Mutating a Minibinder Against a DUF6978 Family Protein

The target was a DUF6978 family protein from Lactobacillales, possibly a single domain of it.

Target sequence: MDISNLTLQEVNQLIKSNKELIKEFPNQISLIGKIKDDTDVLGNFDGVEYKLHRYRHPLETDRYSIHLRFSNTNECLIRVDVNNGSHRNPDGTIVPPNHVHIYSTVKNCRRDAYAFPLPTEFTDLHSIITALNTFLVYNNIKEYSRR

Starting binder sequence: NADAEKLIAINDSGDSKKLLEKTLSLVKNKSAKELLKIILPFAEKHADEDEEKDVKKLKKAIKGNSTKEEAVEHIYIFVPFTVEDYEELLEAIQ

The predicted pose of the binder on its target:
């Protein structure tokens, strides 16, 4: 598997693959204010290493994003954007908020160049906390267990 | 630095209005345009995908007629959330 040049089948396999957070989140989520941090994630069977990124805008408190990216390339596998406006895809399609970016195989584009409607599993977006819980389940990421 | 610690405490309380008011008092000798020009290289150095739209807004704001309040808001978008970060910011503004 070439992480720098995945097929669509490989992208879907990696999204669903069993993964775990290998340490505690670096910061507690405050009620409001900026959140911007990374937490290491490991694919349990394939050894693929990721960063789980949490971001909340400091002034637009309902604007946040959560992404999983490859540690070695910094290329995005999947990103959920909430209340960060519309996105124009390279094909000219405009995707309204809220939406997901999934690793794009289209040549000469950034890996996060394409957005799609948010998966229906994301039913509760009132806070980054609830969206994070759904994001972990959607991407098959087990929470950290100190053992 | 007492000013940085006070800004952090206000930010932790979540009172955005009080945070803005305190920051404006600390930069009162700068115009909005002066602040935006100081902020831009800092923003370009530190911003990533999270702040892409915010960097574009900042570049547009430099060409326009921003209020000082609007200029100060750009500081909060790009500054990381520690005492050291606020101290670095205060040094750059002064």
């Amino acid at each position: 598997m070439d992480i720098s040049n995945l097929t669509l089948q490989e992208v879907n396999q990696l999204i669903k693959s069993n993964k775990e957070l290998i340490k505690e989140f670096p910061n507690q989520i405050s009620l409001i204010g900026k959140i911007k941090d990374d937490t290491d994630v490991l694919g349990n069977f394939d050894g693929v290493e990721y960063k789980l990124h949490r971001y909340r805008h400091p002034l637009e408190t309902d604007r946040y994003s959560i992404h999983l990216r490859f540690s070695n390339t910094n290329e995005c596998l999947i990103r959920v954007d909430v209340n960060n406006g519309s996105h124009r895809n390279p094909d000219g399609t405009i995707v309204p908020p809220n939406h997901v970016h999934i690793y794009s195989t289209v040549k000469n584009c950034r890996r996060d160049a394409y957005a799609f409607p948010l998966p229906t599993e994301f039913t509760d977006l009132h806070s980054i906390i609830t969206a994070l819980n759904t994001f972990l389940v959607y991407n098959n990421i087990k929470e950290y267990s100190r053992r | 630095n007492a000013d940085a610690e006070k800004l952090i405490a206000i930010n932790d309380s979540g009172d955005s209005k009080k945070l803005l008011e305190k920051t404006l008092s600390l930069v009162k000798n700068k115009s909005a345009k002066e602040l935006l020009k100081i902020i831009l290289p800092f923003a370009e150095k530190h911003a990533d995908e999270d702040e892409e739209k915010d960097v574009k807004k900042l570049k547009k704001a430099i060409k326009g007629n921003s209020t000082k309040e609007e200029a100060v808001e750009h500081i909060y978008i790009f500054v990381p959330f520690t005492v050291e970060d606020y101290e670095e910011l205060l040094e750059a503004i002064q």

All structures and binding effects described here were computed, and none should be taken as a laboratory measurement.

The first mutant changed the binder's aspartate 50 to tyrosine and isoleucine 77 to phenylalanine, and was predicted to diminish binding sharply. Asp50, in helix 4, had formed a salt bridge with the target's Lys36, hydrogen-bonded to its His53 and Ser65, rested against Tyr55 and made a backbone hydrogen bond to Arg63. Ile77, in helix 5, had lain against the target's His57 and Leu59, with a backbone hydrogen bond to Lys34. The mutant could not be placed reliably on the target. Either aromatic ring may have been too bulky, and the starting design remained the incumbent.

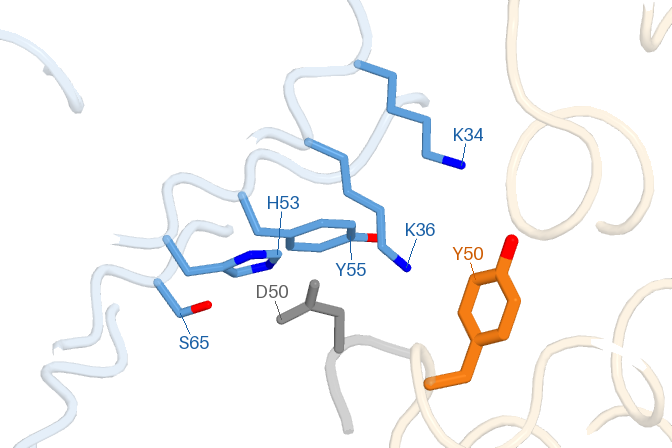
Aspartate 50 to tyrosine, overlaid on the earlier pose, with the old side chain gray, the new one orange and target Lys34, Lys36, His53, Tyr55 and Ser65 blue. Each close-up shows one of several predicted models, with close polar atoms joined by dashes; some don't hold up in repeat predictions, and the text doesn't count them.

Mutating aspartate 48 to glutamate, in the binder loop before helix 4, greatly reduced predicted binding. Glu48 kept the salt bridge to the target's Lys36 and also pressed against that residue, but the binder's Asp50 lost its own bridge to the same lysine. Since the charge was conserved, the extra methylene group probably disturbed the local fit.

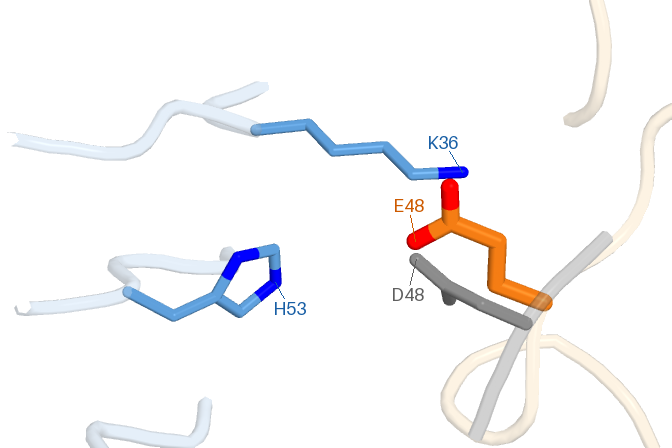
Aspartate 48 to glutamate, near target Lys36 and His53.

The next mutant combined aspartate 50 to histidine with aspartate 54 to threonine, and it underperformed badly in silico. Asp54, a turn along helix 4 from Asp50, had paired with the target's Arg63 and hydrogen-bonded to its His57, although it also lay near the like-charged Glu60. No dependable bound structure emerged. Removing both carboxylates plausibly left the helix poorly matched to the target's basic residues.

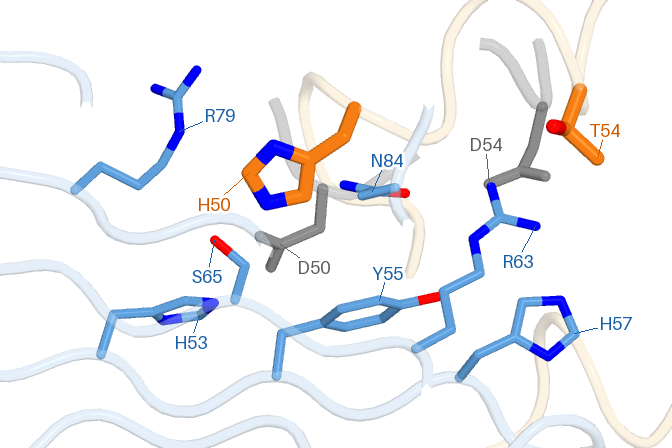
Aspartate 50 to histidine and aspartate 54 to threonine, with target His53, Tyr55, His57, Arg63 and Ser65.

With isoleucine 77 to valine, predicted binding was essentially unchanged. The smaller side chain leaned on the target's Pro58 instead of His57 and Leu59, and the backbone hydrogen bond to Lys34 survived. Elsewhere, the binder's Asp50 lost its hydrogen bond to the target's Ser65. Either branched hydrocarbon seemed adequate beside this target loop, and the incumbent kept its isoleucine.

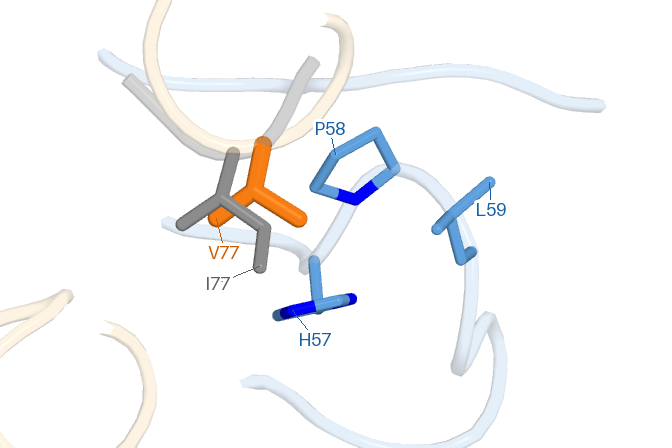
Isoleucine 77 to valine, beside target His57, Pro58 and Leu59.

Changing glutamate 51 to arginine was expected to reduce affinity severely. From helix 4, Glu51 had formed salt bridges with the target's Lys34 and Lys36, whereas the mutant had no well-defined binding position. The likely cause was charge reversal, which would replace attraction to those lysines with repulsion.

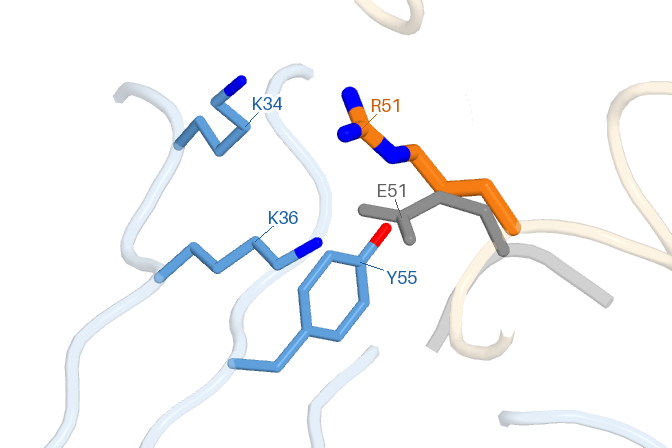
Glutamate 51 to arginine, with target Lys34, Lys36 and Tyr55.

Aspartate 50 to asparagine reduced predicted binding. The amide preserved the contacts with the target's Tyr55, Arg63 and Ser65, but not the salt bridge to Lys36 or the hydrogen bond to His53. The binder's Asp48 also gave up its bridge to Lys36. New hydrogen bonds, from binder His46, Asp48 and Glu51 to target Lys36, His53 and Tyr55 respectively, did not compensate. Because asparagine is nearly the same shape as aspartate, the result suggested that the charge itself mattered.

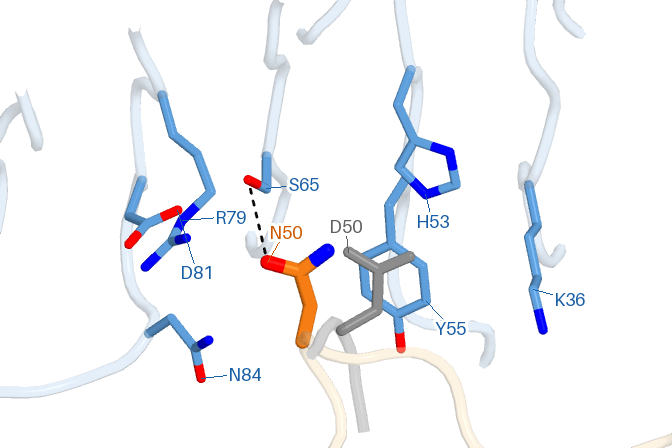
Aspartate 50 to asparagine, among target Lys36, His53, Tyr55, Ser65, Arg79 and Asp81.

A mutant carrying glutamate 51 to methionine and aspartate 54 to glutamine fell far below the incumbent in silico. Neutral side chains could not reproduce the salt bridges from Glu51 to the target's Lys34 and Lys36, or from Asp54 to its Arg63, and the docking was uncertain. The contributions of the two mutations could not be separated.

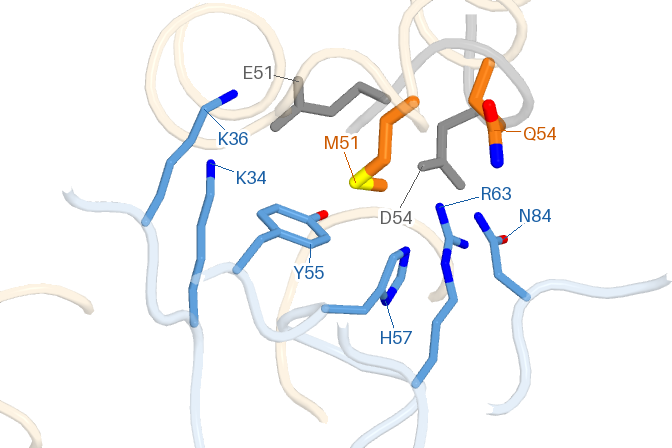
Glutamate 51 to methionine and aspartate 54 to glutamine, overlaid on the earlier pose near target Lys34, Lys36, His57 and Arg63.

The same positions were then changed by glutamate 51 to leucine and aspartate 54 to serine, and predicted binding was greatly reduced. Again there was no trustworthy model of the complex. Leucine offers a nonpolar surface and serine a short hydrogen-bonding group, but together they apparently could not stand in for acids facing the target's lysines and arginine.

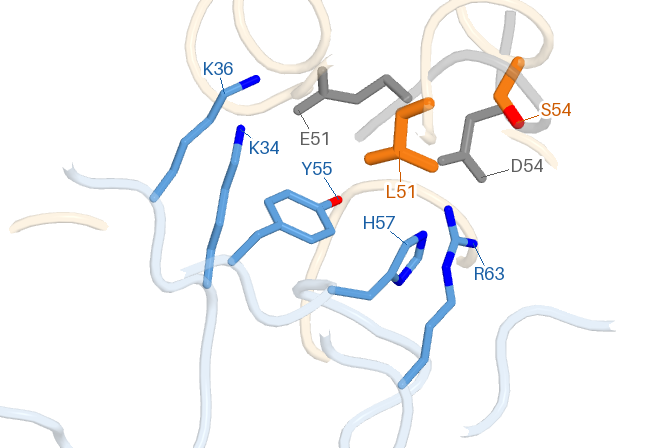
Glutamate 51 to leucine and aspartate 54 to serine, overlaid on the earlier pose near target Lys34, Lys36, His57 and Arg63.

Asparagine 11 to histidine, together with histidine 74 to tyrosine, was predicted to boost binding substantially. Asn11, in helix 1, had made no lasting contact, but His11 settled against the target's Gly33 and Lys34 and hydrogen-bonded to the Lys34 backbone. Position 74, in helix 5, had no persistent contact before or after. The binder's Tyr76 came to rest on the target's Pro58, while binder Lys57 lost both a salt bridge to target Glu60 and an unfavorable approach to Arg63. The histidine may have extended the interface, though an indirect effect of Tyr74 was also possible. This double mutant became the incumbent.

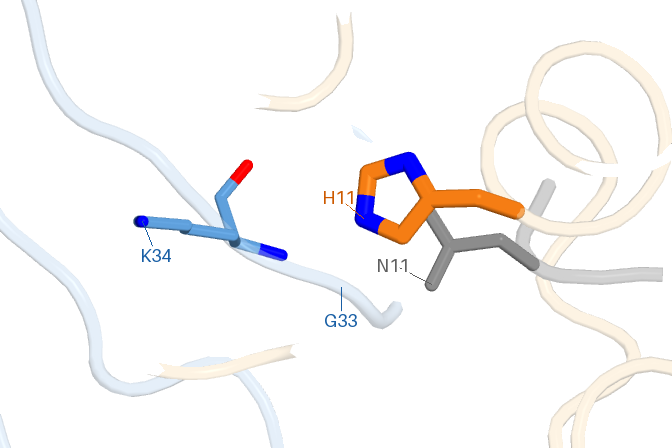
Asparagine 11 to histidine, beside target Gly33 and Lys34.

On that background, serine 16 to lysine with glutamate 91 to lysine was expected to reduce affinity. Neither position, in helices 2 and 6 respectively, had been in steady contact with the target. Lys16 only grazed its Pro58, Leu59 and Thr61, and Lys91 found no partner. Meanwhile, binder His11 stopped packing against target Lys34, and binder Ile77 against target Pro58. Added positive charge may have been unwelcome at this largely basic site.

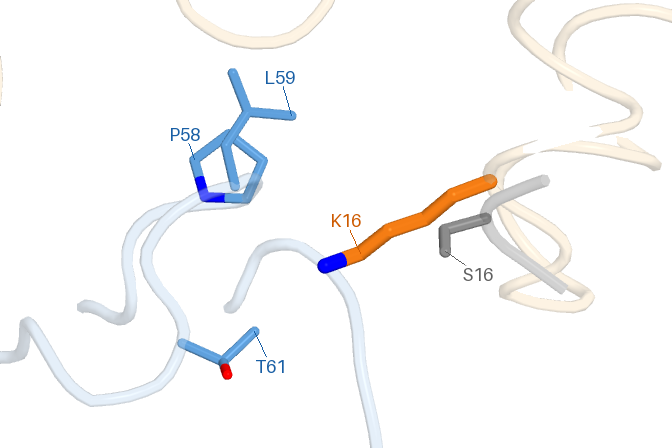
Serine 16 to lysine, near target Pro58, Leu59 and Thr61.

Predicted binding dropped steeply when aspartate 50 to serine was paired with aspartate 54 to glycine. The incumbent had used Asp50 to engage the target's Lys36, His53, Tyr55, Arg63 and Ser65, and Asp54 to pair with Arg63. The mutant found no convincing placement. Small replacements thus fared poorly too, consistent with a need for the carboxylates, although glycine may also have loosened the helix.

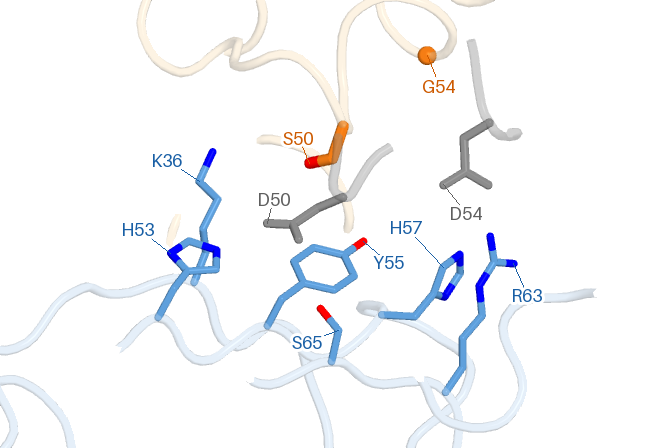
Aspartate 50 to serine and aspartate 54 to glycine, with target Lys36, His53, Tyr55, His57, Arg63 and Ser65.

The combination of aspartate 50 to valine and glutamate 51 to histidine underperformed by a wide margin in silico. Val50 still touched the target's Tyr55 and kept the backbone hydrogen bond to Arg63, but could not hydrogen-bond to His53 or Ser65. His51 lay against Tyr55 and hydrogen-bonded to it. Both positions lost their salt bridges to target Lys36, the binder shifted, and its His11 left the target's Gly33. Contact with the tyrosine seemed a poor exchange for charge pairing.

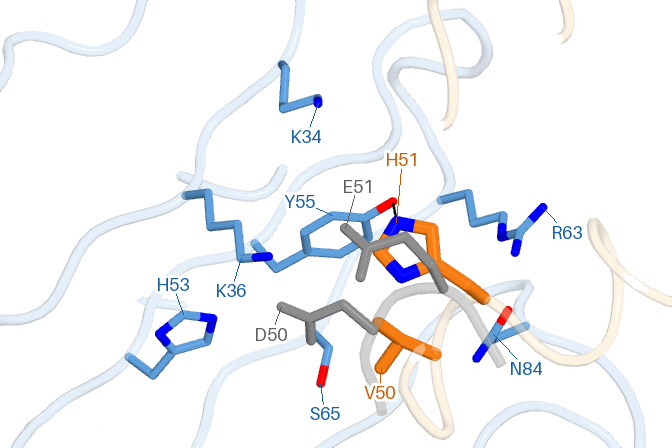
Aspartate 50 to valine and glutamate 51 to histidine, with target Lys34, Lys36, His53, Tyr55, Arg63 and Ser65.

Aspartate 54 to tryptophan, made with glutamate 73 to methionine, was predicted to diminish binding greatly. Trp54 merely brushed the target's His57, where the aspartate had paired with Arg63. In helix 5, Met73 did not maintain the glutamate's contact with target Leu59. The binder's Asp50 also lost its hydrogen bonds to target Arg63 and Ser65, and its Ile77 came off target His57. The large indole may have displaced its neighbors, but it was not tested alone.

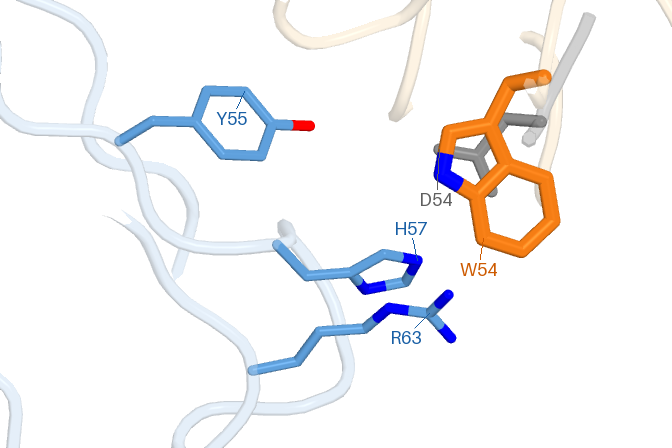
Aspartate 54 to tryptophan, near target Tyr55, His57 and Arg63.

Predicted binding was improved by lysine 45 to glutamate, in helix 3. Neither side chain made a steady contact with the target, so the effect appeared indirect. The binder's Glu51 regained a salt bridge to target Lys34, and its Tyr76 and Val83 packed against target Leu59 and Ile32 respectively. A more negative binder might suit the basic site, though the contacts did not establish this. His11 lost its contacts with target Gly33 and Lys34, showing that they were not required for a favorable prediction. The mutant became the incumbent, retaining His11 and Tyr74.

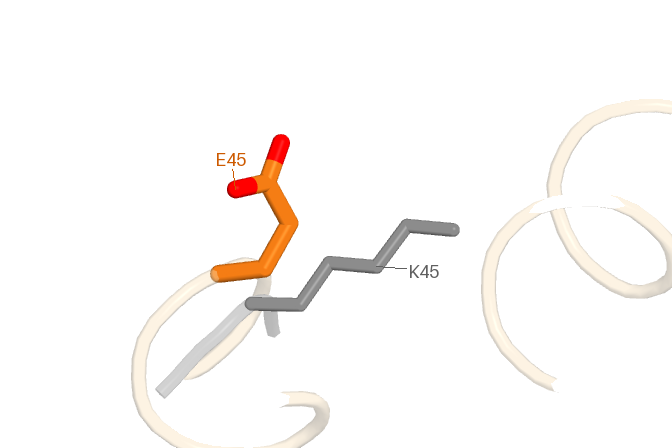
Lysine 45 to glutamate, with no target residue close enough to be drawn.

Aspartate 48 to glutamate was next combined with tyrosine 86 to arginine, and expected affinity was much reduced. Glu48 again paired with and pressed against the target's Lys36, while Arg86, in helix 6, gave up the tyrosine's packing on target Leu59. The binder's Glu49 traded a hydrogen bond to target His67 for a salt bridge to Arg110, approaching the like-charged Asp112. Binder Lys53 lost its hydrogen bond to the target's Ser86 backbone. Given its earlier showing alone, Glu48 could have been enough to cause the decline.

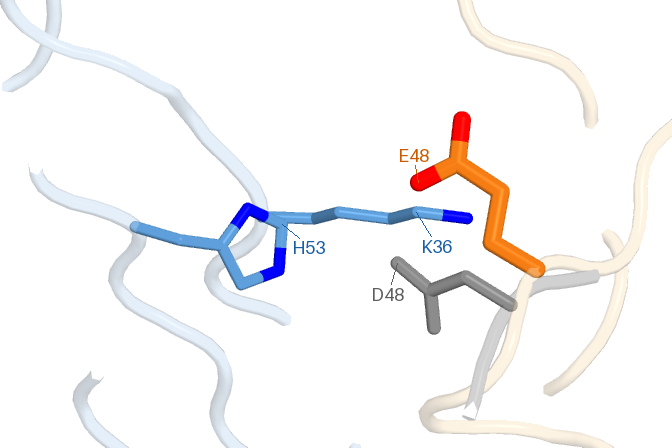
Aspartate 48 to glutamate, beside target Lys36 and His53.

Lysine 53 to glutamine with tyrosine 86 to isoleucine left predicted binding about the same. Lys53, in helix 4, had hydrogen-bonded to the backbone of the target's Asn84 and Ser86, whereas Gln53 only skimmed Arg63 and Asn84. Ile86 made no lasting contact with target Leu59. Salt bridges were redistributed: binder Asp50 and Lys57 gained them with target Lys36 and Glu60 respectively, while binder Glu51 lost its bridge to target Lys34. These exchanges may have balanced out, and neither mutation was kept.

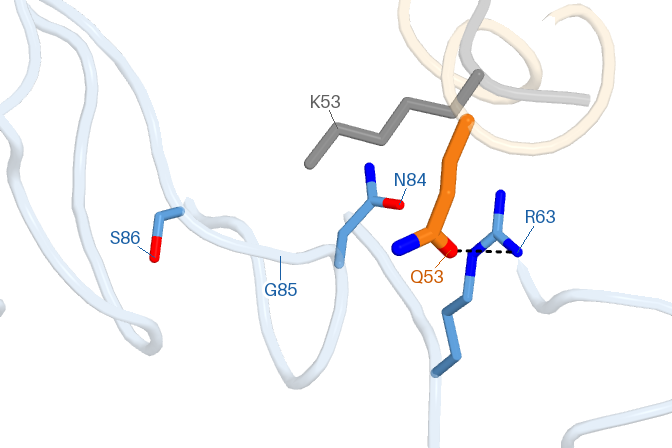
Lysine 53 to glutamine, near target Arg63, Asn84, Gly85 and Ser86.

Glutamate 73 to isoleucine was predicted to diminish binding markedly. Both side chains packed on the target's Leu59, so the local contact did not explain the result. Farther away, the binder's His11 and Phe81 gained contacts with target Lys34, but its Glu51 lost the salt bridge to that lysine, and its Asp54 lost the hydrogen bond to target His57. As the methionine mutant had also done poorly, this position may have favored an acid despite its hydrophobic neighbor.

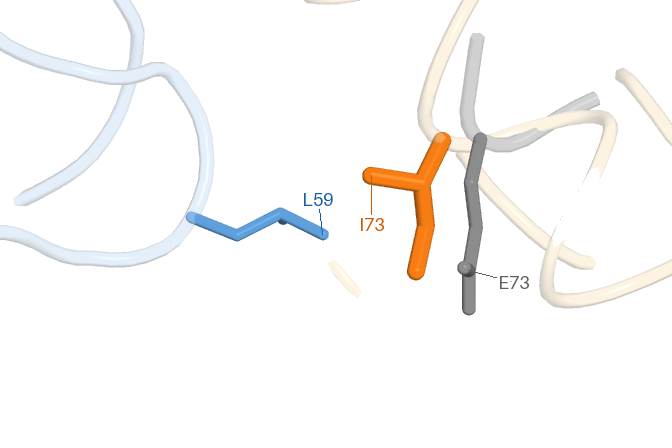
Glutamate 73 to isoleucine, beside target Leu59.

Glutamate 49 to methionine, paired with phenylalanine 78 to arginine, strongly underperformed in silico. Glu49, in helix 4, had hydrogen-bonded to the target's His67 and lain against its Arg79, while Phe78, in helix 5, had only lightly touched target Lys34. The mutant's position on the target could not be assigned with confidence. Loss of the acid, a new positive charge near that lysine, or disturbed packing within the binder could each have contributed.

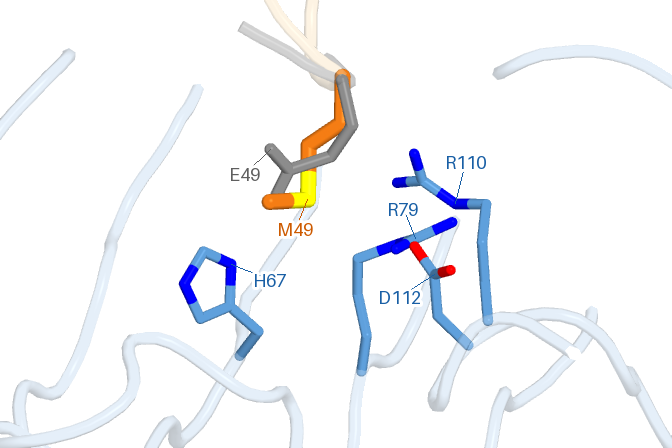
Glutamate 49 to methionine, with target His67, Arg79, Arg110 and Asp112.

The best design overall carried asparagine 11 to histidine, lysine 45 to glutamate and histidine 74 to tyrosine. Its interface was modelled with confidence, and it far outperformed the starting design in silico.

Final binder sequence: NADAEKLIAIHDSGDSKKLLEKTLSLVKNKSAKELLKIILPFAEEHADEDEEKDVKKLKKAIKGNSTKEEAVEYIYIFVPFTVEDYEELLEAIQ

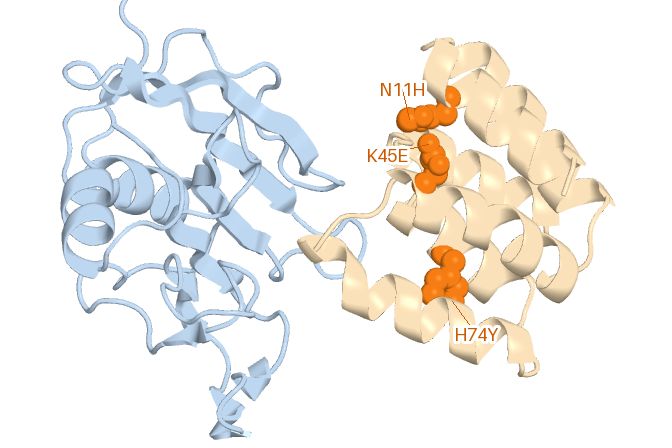
The final complex, with the target pale blue, the binder pale orange and the side chains that differ from the start as orange spheres.

The predictions favored a binder that presented an acidic stretch, running from a loop into helix 4, to the target's basic and polar residues. They preferred the short Asp48 opposite target Lys36, Asp50 by His53, Tyr55 and Ser65, and Glu51 facing Lys34 and Lys36. Single mutations supported each of these choices. Asp54, paired with target Arg63, and Glu49, by target His67 and Arg79, also appeared worth keeping, although they were only changed alongside other residues. The binder's Glu52 bridged to target Arg110 but was never varied.

A second, more nonpolar contact covered the target's His57, Pro58 and Leu59 with the binder's Glu73, Tyr76, Ile77 and Tyr86, while binder Val83 met target Ile32. Isoleucine or valine served at position 77, and Tyr86 and Lys53 could be replaced together with little predicted change, but glutamate was preferred at position 73. The predictions argued against neutralizing, reversing or enlarging the central acids, and mutants that added lysine or arginine all fared worse. The predicted gains came from mutations outside the original interface that left the acidic stretch intact.